Antibody mutations against an HPt domain-containing protein

The starting design is an antibody Fv that sits on a mostly helical surface of an HPt domain-containing protein from Cyclobacteriaceae. Nothing here is measured: all structures and effects on binding are computed.

Target: MFKYLDREKIFHFFEEEEMVSEMLGLILATNIRELKNLKSIYDSGDYERLRKTCHKSKPTMLYLGSTYLRDELEQVERNIPEKFEDLYPPFLDKIAELEAEIGDFLREISNE

Starting design: VH: EVKLLESGPGLVQPSQTLSLTCTVSGFSLTSYQVSWVRQPPGKGLEWIAAIWILGLEFYNSALKSRLSINRDTSKSQVFLKMNSLQTEDTAIYFCTRGSFKKGLSYWGPGTMVTVSS VL: DIQMTQSPPSLSASLGDKVTITCQASQDIVILLAWYQQKPGKAPRQLIRYIDDLDLGTPSRFSGSGSGRDFSFSISNVASEDIASYYCLQYLGPSTFGAGTKLEIK

This is the structural model for those sequences.
């Protein structure tokens, strides 16, 4: 049982296993990588870019079936720059868990 | 039966543009990715470009400014162009079918491209 | 692009030996790591996907392991048909091969 991913919502939106696997791969290569790099953007002081990066990743959380992570990301976004350093580390831990779930789901699809 | 077959010019002069075609059969280009991989004589494998199921294009960053990949799904063909050829571009060029589910599991036999005056 | 550092560049082994090849990624590639065998004059053949899942037709004496950024490939009971070059590939987005390892039998 996944904590963040929702198999039924993902397959309802993308019906074919190859399409699902490509979508998951794209999310790993782009959105997840960007979300793991937010601290670097914060440290550069480019807060507008930081907000934009957060904003564009919210729909991805919904496509994965995680309103919880979308809402957590919104809280990070809304509190840039003042509370970012407090809110981001626990959010990053959840992203690492999501990344592991995506890997597990990819293995599950591959063995079908 | 899944098959991939590369075709290209063989011998090309420096500064010219390379055009390669990968003709595929046994699968749809709307269901699998195709990558190009090259290998200079006596050297290792170098991934250079891919086109994914939805048409997204990816390039080796060192070569990106000289490369373009596209496809004609109705003809089951994938095309690679490389501008401004140099002798270092001499290699066997392979196309291979890929997916995140299965990796790069089917390969063509490769086509040799020699860049020489 | 993600860099893949493969070692060693060459190995010499006796029949029946166990050999191990390593790859290190410059960043986490989740499970998107495969291993390839290439015999002279031939196209590469995929042996392993997802770090440790043997492809159909891969002998059980081949194995993969690792996580995160550090990965290993092993051949138990090396046979003469194993003379080849071996490559790791990360395929998270733009893909990258390791530099390769040439296996010879002494």
């Amino acid at each position: 049982m996944f904590k963040y991913l929702d198999r039924e919502k993902i397959f309802h939106f993308f019906e074919e296993e190859e399409m699902v696997s490509e979508m998951l791969g794209l999310i790993l290569a782009t959105n997840i990588r960007e979300l793991k790099n937010l601290k670097s953007i914060y440290d550069s002081g480019d807060y507008e870019r930081l907000r934009k990066t957060c904003h564009k990743s919210k729909p991805t959380m919904l496509y994965l079936g995680s309103t919880y992570l979308r809402d957590e990301l919104e809280q990070v976004e809304r509190n840039i720059p003042e509370k970012f350093e407090d809110l981001y580390p626990p959010f990053l831990d959840k992203i690492a868990e999501l990344e592991a779930e995506i890997g597990d789901f990819l293995r599950e699809i591959s063995n079908e | 039966e899944v098959k991939l077959l590369e075709s290209g010019p063989g011998l090309v002069q420096p500064s010219q543009t390379l055009s390669l075609t990968c003709t595929v059969s046994g699968f749809s280009l709307t269901s699998y990715q195709v990558s190009w991989v090259r290998q200079p004589p006596g050297k290792g494998l170098e991934w250079i470009a891919a086109i994914w199921i939805l048409g997204l294009e990816f390039y080796n960053s060192a070569l990106k400014s000289r490369l373009s990949i596209n496809r004609d799904t109705s003809k089951s063909q994938v095309f690679l162009k490389m501008n401004s050829l140099q002798t270092e571009d001499t290699a066997i060029y392979f196309c291979t079918r890929g997916s995140f589910k299965k990796g790069l599991s089917y390969w063509g036999p490769g086509t040799m491209v020699t860049v020489s005056s | 692009d993600i860099q893949m550092t493969q070692s060693p560049p060459s190995l010499s082994a006796s029949l029946g030996d166990k050999v191990t090849i390593t790859c290190q990624a410059s960043q986490d590639i989740v499970i998107l790591l495969a291993w390839y065998q290439q015999k002279p004059g031939k196209a590469p053949r995929q042996l392993i996907r997802y770090i440790d899942d043997l492809d159909l037709g891969t002998p059980s004496r081949f194995s993969g392991s690792g996580s995160g950024r550090d990965f290993s490939f092993s051949i138990s009971n090396v046979a003469s048909e194993d003379i080849a070059s071996y490559y790791c590939l990360q395929y998270l987005g733009p893909s990258t091969f390791g530099a390769g390892t040439k296996l010879e039998i002494k």

Numbering runs sequentially along each chain, following no antibody scheme. Binder residues are marked VH or VL, and unmarked residues belong to the target.

The VH loops gather around acidic E17, E18 and E22 and nonpolar M19 and L26, with CDR-H3 also reaching I109 and S110. VL meets L28, A29 and R33 and follows the helical stretch from E99 to S110. Each round mutates the best design so far, called the baseline.

Should VL R49Q be avoided? Yes, predicted binding drops sharply. This framework arginine hydrogen bonds to S110, and with glutamine the antibody cannot be placed reliably on the target. The shorter, neutral side chain may lack the reach or charge needed here. The starting design remains the baseline.

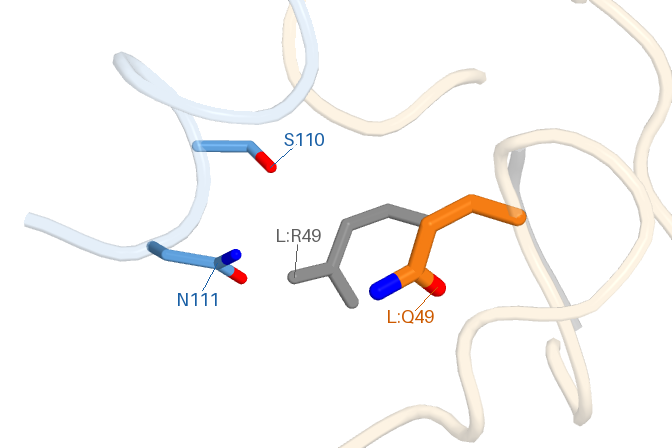
VL R49Q near S110 and N111, with the old side chain gray, the new one orange and target residues blue. Only one of the repeated predictions is pictured each time, with dashes for its possible hydrogen bonds; only those that persist from model to model count as bonds in the text.

Does VH K101R reduce affinity for the target? No, predicted affinity increases. In CDR-H3, lysine forms a salt bridge with E17. Arginine pairs with E18 instead, lies against E17 and S21, and hydrogen bonds to the backbone of I109 and E112. Its broad guanidinium group offers more hydrogen-bond donors, which probably helps it span both stretches of the target. The mutation is kept.

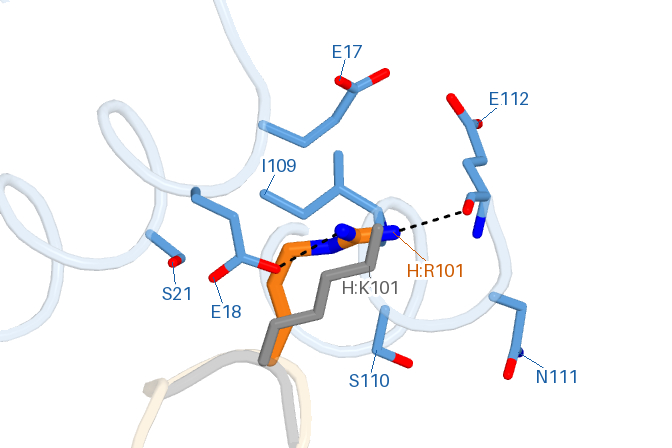
VH K101R among E17, E18, S21, I109, S110 and E112.

What does VH F100Q do to affinity? It raises it in the prediction. Glutamine rests against S21, E22 and G25, just as phenylalanine does, so the contacts do not explain the gain. A polar side chain in this part of CDR-H3 may simply suit a partly polar patch. It joins VH K101R in the baseline.

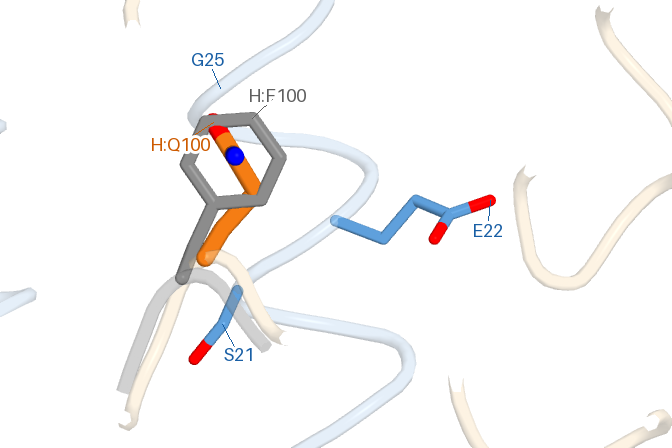
VH F100Q beside S21, E22 and G25.

Should VH R101G be avoided? Yes, modelled binding weakens. Glycine makes a backbone hydrogen bond to S110 but gives up arginine's salt bridge with E18, its bond to the I109 backbone and its packing. Those losses, perhaps with a floppier loop, are the likely cause. Arginine stays.

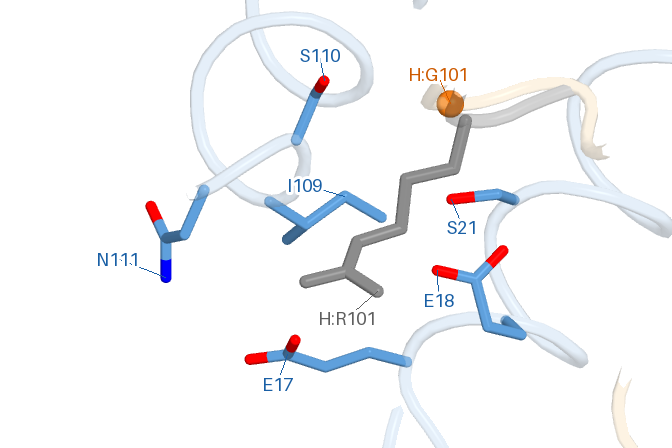
VH R101G with E17, E18, I109 and S110.

Does VH L54I + VH S99M reduce affinity? Yes, computed affinity falls steeply. In CDR-H2, leucine touches M19 and bonds to E22 through its backbone, whereas isoleucine only grazes L26. Neighboring VH I53 also loses its backbone bond to E22. In CDR-H3, methionine replaces serine's hydrogen bond to E18 with packing. Depriving these glutamates of partners may be costly, but the round cannot separate the two mutations. Neither is kept.

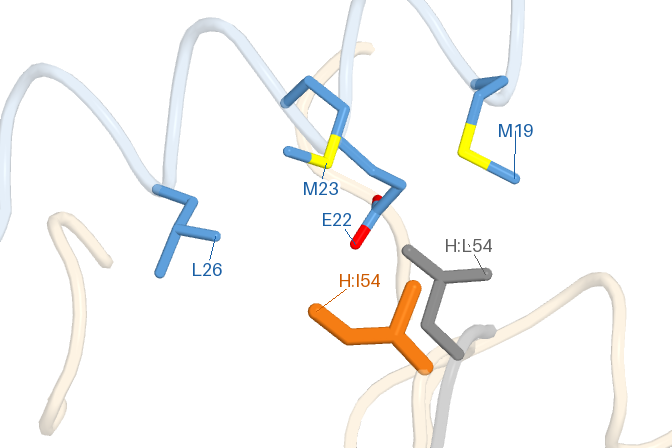
VH L54I near M19, E22, M23 and L26.

What does VL Y50W + VL L92V do to affinity? It is predicted to lower it greatly. The CDR-L2 tyrosine lies against L106, R107 and S110, and the CDR-L3 leucine against L28 and A29. The mutant yields no trustworthy complex. Tryptophan could crowd its site or valine could fall short of its partners, but the cause is unresolved. The baseline stands.

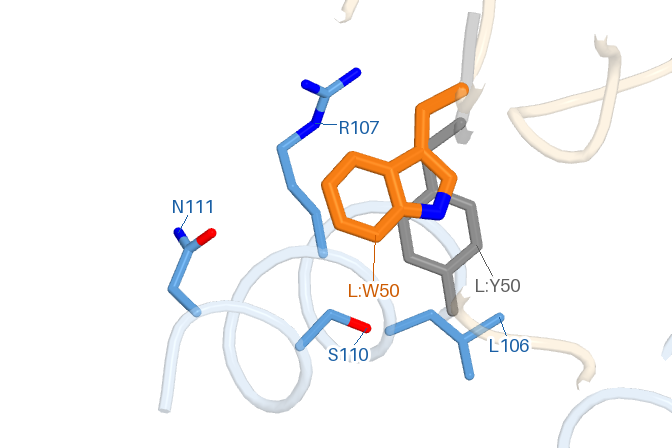
VL Y50W beside L106, R107, S110 and N111.

Should VH R101N be avoided? Yes, binding is expected to drop. Asparagine hydrogen bonds to E18 and S110 and touches I109, but it cannot form arginine's salt bridge and no longer reaches E17. Together with lysine and glycine, it suggests that length, charge and the guanidinium group all contribute here. Arginine is retained.

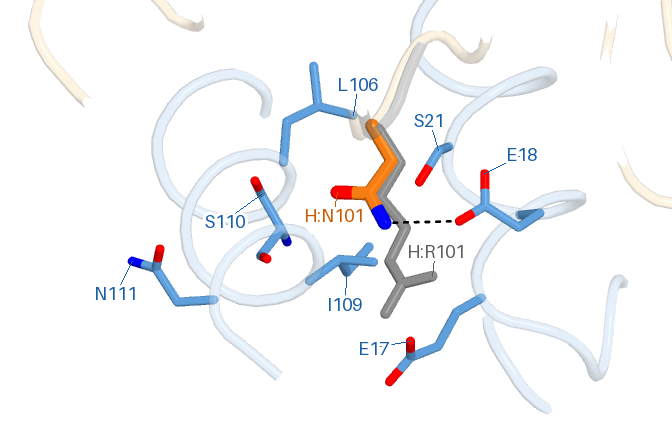
VH R101N among E17, E18, I109 and S110.

Does VH I53V + VH S99L reduce affinity? Yes, by a wide margin in the prediction. The CDR-H2 isoleucine nestles against E18, M19 and E22, while the serine hydrogen bonds to E18. No dependable placement emerges for the mutant. Both rounds that make VH S99 bulky and nonpolar fare badly, hinting that its small size or hydroxyl matters, though neither isolates it. The pair is discarded.

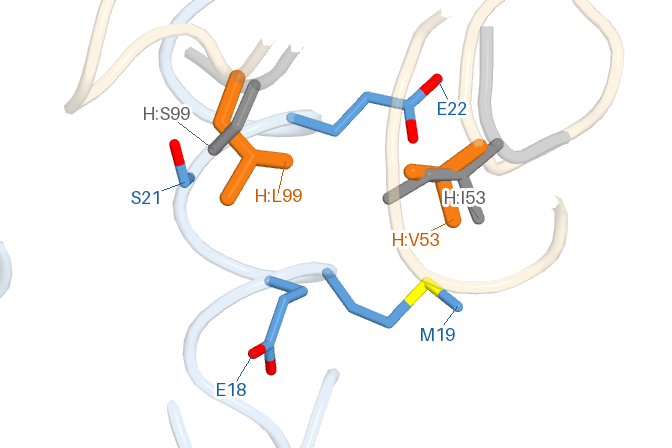
VH I53V + VH S99L near E18, M19, S21 and E22.

What does VL R49Q do to affinity on the present baseline? It again lowers predicted affinity sharply. Arginine now only brushes S110, and glutamine makes no lasting contact. Nearby VL D53 also loses its salt bridge with R107. Such light direct contact hardly explains the drop, so arginine may help organize CDR-L2. It stays.

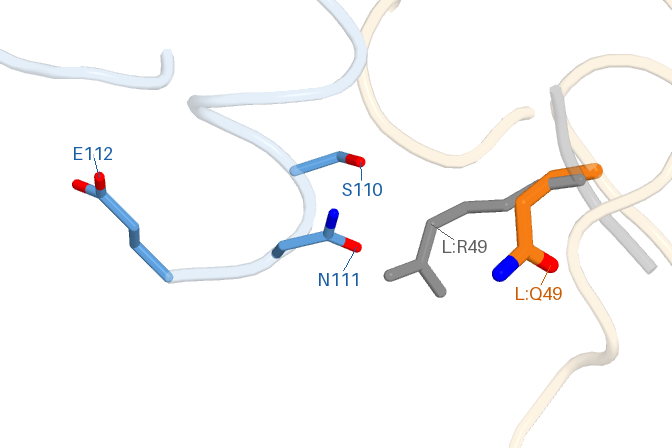
VL R49Q with S110, N111 and E112.

Should VL Y50D be avoided? Yes, modelled binding is far weaker, and the antibody's position becomes uncertain. Tyrosine spreads its ring across L106, R107 and S110. A small, charged aspartate probably cannot replace that surface, even with positive R107 close by. The baseline is unchanged.

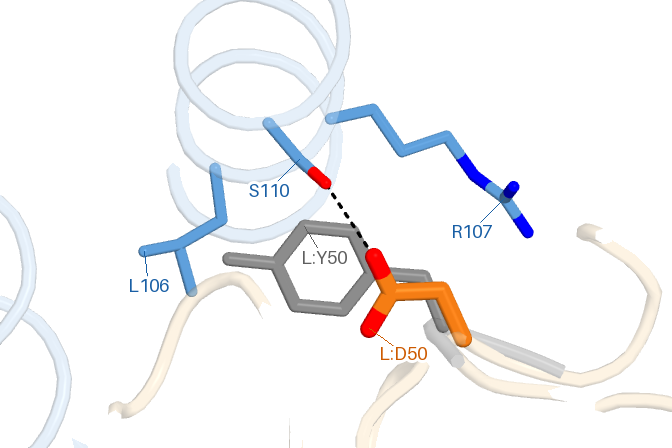
VL Y50D beside L106, R107 and S110.

Does VL I31N reduce affinity? Yes, computed affinity decreases greatly. This CDR-L1 isoleucine fits against G103 and R107, where glycine's lack of a side chain leaves room on the helix. Asparagine finds no stable contact, and VL Y50 loses its backbone bond to R107. A polar amide seems a poor substitute for that nonpolar fit, and isoleucine remains.

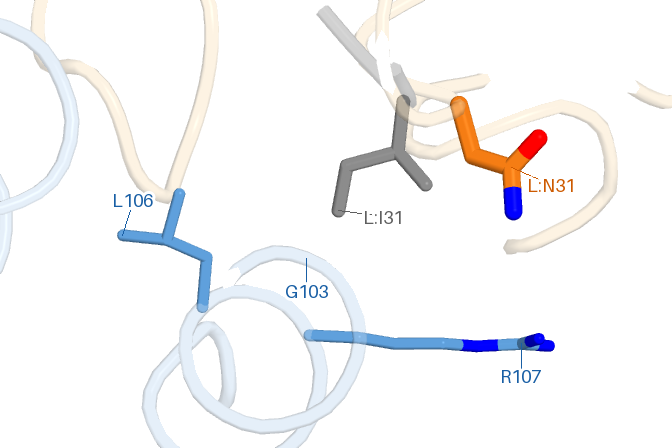
VL I31N near G103, L106 and R107.

What does VH L54F + VL D53I do to affinity? It raises predicted affinity substantially. Phenylalanine preserves leucine's contact with M19 and backbone bond to E22 while adding packing against E22 and M23. Flexible methionines often fit well around aromatic rings. Isoleucine gives up aspartate's salt bridge with R107 and only skims R107 and N111, while VH K102 and VL R49 gain bonds to the S110 backbone. The ring offers a plausible explanation, but neither mutation is tested alone. Both enter the baseline.

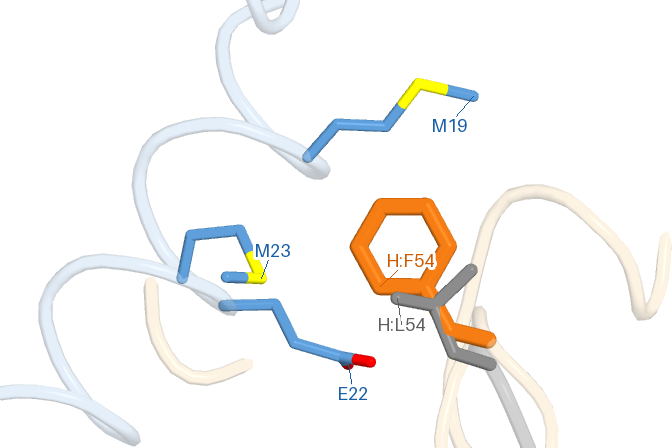
VH L54F with M19, E22 and M23.

Should VH Y32R + VL D52L be avoided? Not necessarily; the pair is about neutral for predicted binding. In CDR-H1, arginine keeps tyrosine's packing against E18 and adds a salt bridge. In CDR-L2, leucine trades aspartate's salt bridge with R107 for packing. Contacts around E22 also shift, and gains may cancel losses. The baseline stays as it is.

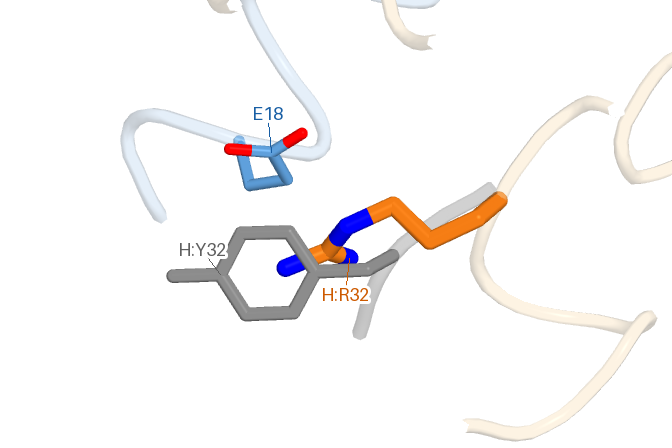
VH Y32R beside E18.

Does VL I31W reduce affinity? Yes, modelled affinity falls a long way. Tryptophan touches G103 and R107 just as isoleucine does, so the local contacts do not account for it. Across the interface, VH F54 loses M23 while CDR-H3 gains contacts, suggesting that the bulky ring shifts how the antibody sits. Isoleucine is kept.

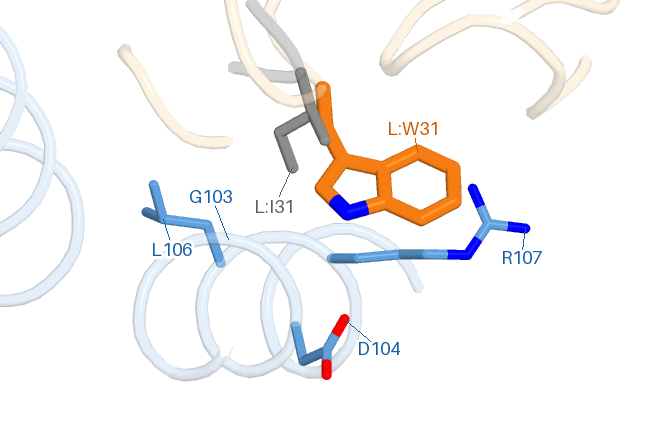
VL I31W near G103, D104, L106 and R107.

What does VL Q27E + VL I53F do to affinity? Nothing meaningful; predicted affinity holds steady. In CDR-L1, glutamate turns a hydrogen bond with R33 into a salt bridge. Phenylalanine loses isoleucine's faint contacts, and VH R101 and VH K102 lose bonds to the backbone of E112 and S110, respectively. These changes may offset one another, and the pair is not adopted.

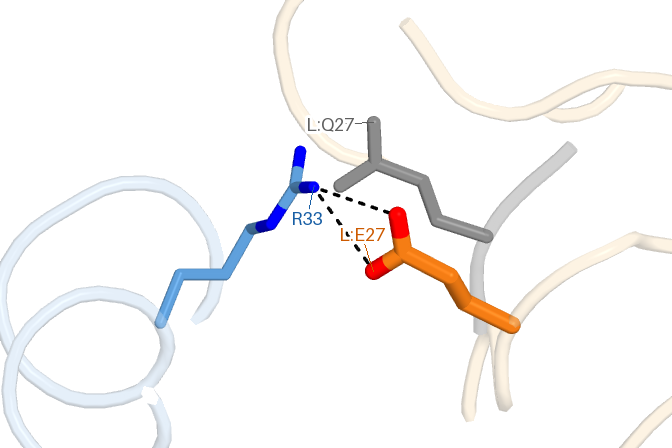
VL Q27E beside R33.

The best design carries VH L54F + VH F100Q + VH K101R + VL D53I. It is predicted to bind far better than the start, with a confidently modelled interface.

Final design: VH: EVKLLESGPGLVQPSQTLSLTCTVSGFSLTSYQVSWVRQPPGKGLEWIAAIWIFGLEFYNSALKSRLSINRDTSKSQVFLKMNSLQTEDTAIYFCTRGSQRKGLSYWGPGTMVTVSS VL: DIQMTQSPPSLSASLGDKVTITCQASQDIVILLAWYQQKPGKAPRQLIRYIDILDLGTPSRFSGSGSGRDFSFSISNVASEDIASYYCLQYLGPSTFGAGTKLEIK

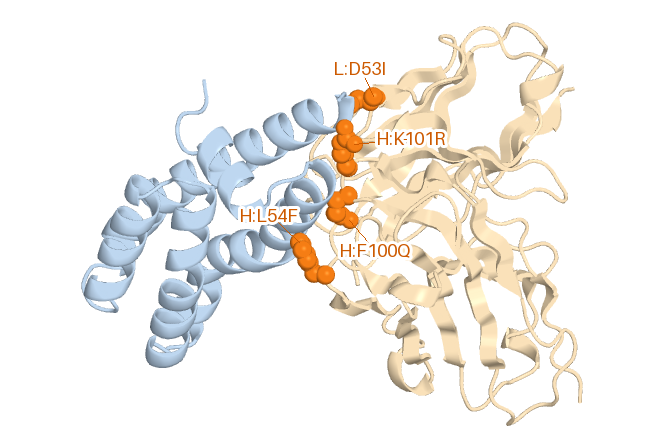
The whole final complex, with the target pale blue, the binder pale orange and side chains that differ from the start as orange spheres.

On VH, the predictions favor hydrogen-bond donors and positive charge facing the target's glutamates. Arginine is the best residue tried at VH 101, where it links E18 to the target's C-terminal backbone, and glutamine is preferred to phenylalanine at VH 100. The favored design sets an aromatic ring at VH 54 against M19 and M23, alongside isoleucine at VL 53. It also preserves VH I53, the small polar VH S99 and the CDR-H2 backbone bonds to E22, although the evidence for these comes from paired mutations.

On VL, the predictions favor a medium-sized nonpolar side chain at VL 31 over G103, tyrosine at VL 50 across L106, R107 and S110, and the framework arginine at VL 49. Charge at VL 27, VL 52 and VL 53 appears more negotiable. The changes to avoid are short, neutral residues at VH 101, glutamine at VL 49, aspartate at VL 50, and polar or oversized side chains at VL 31.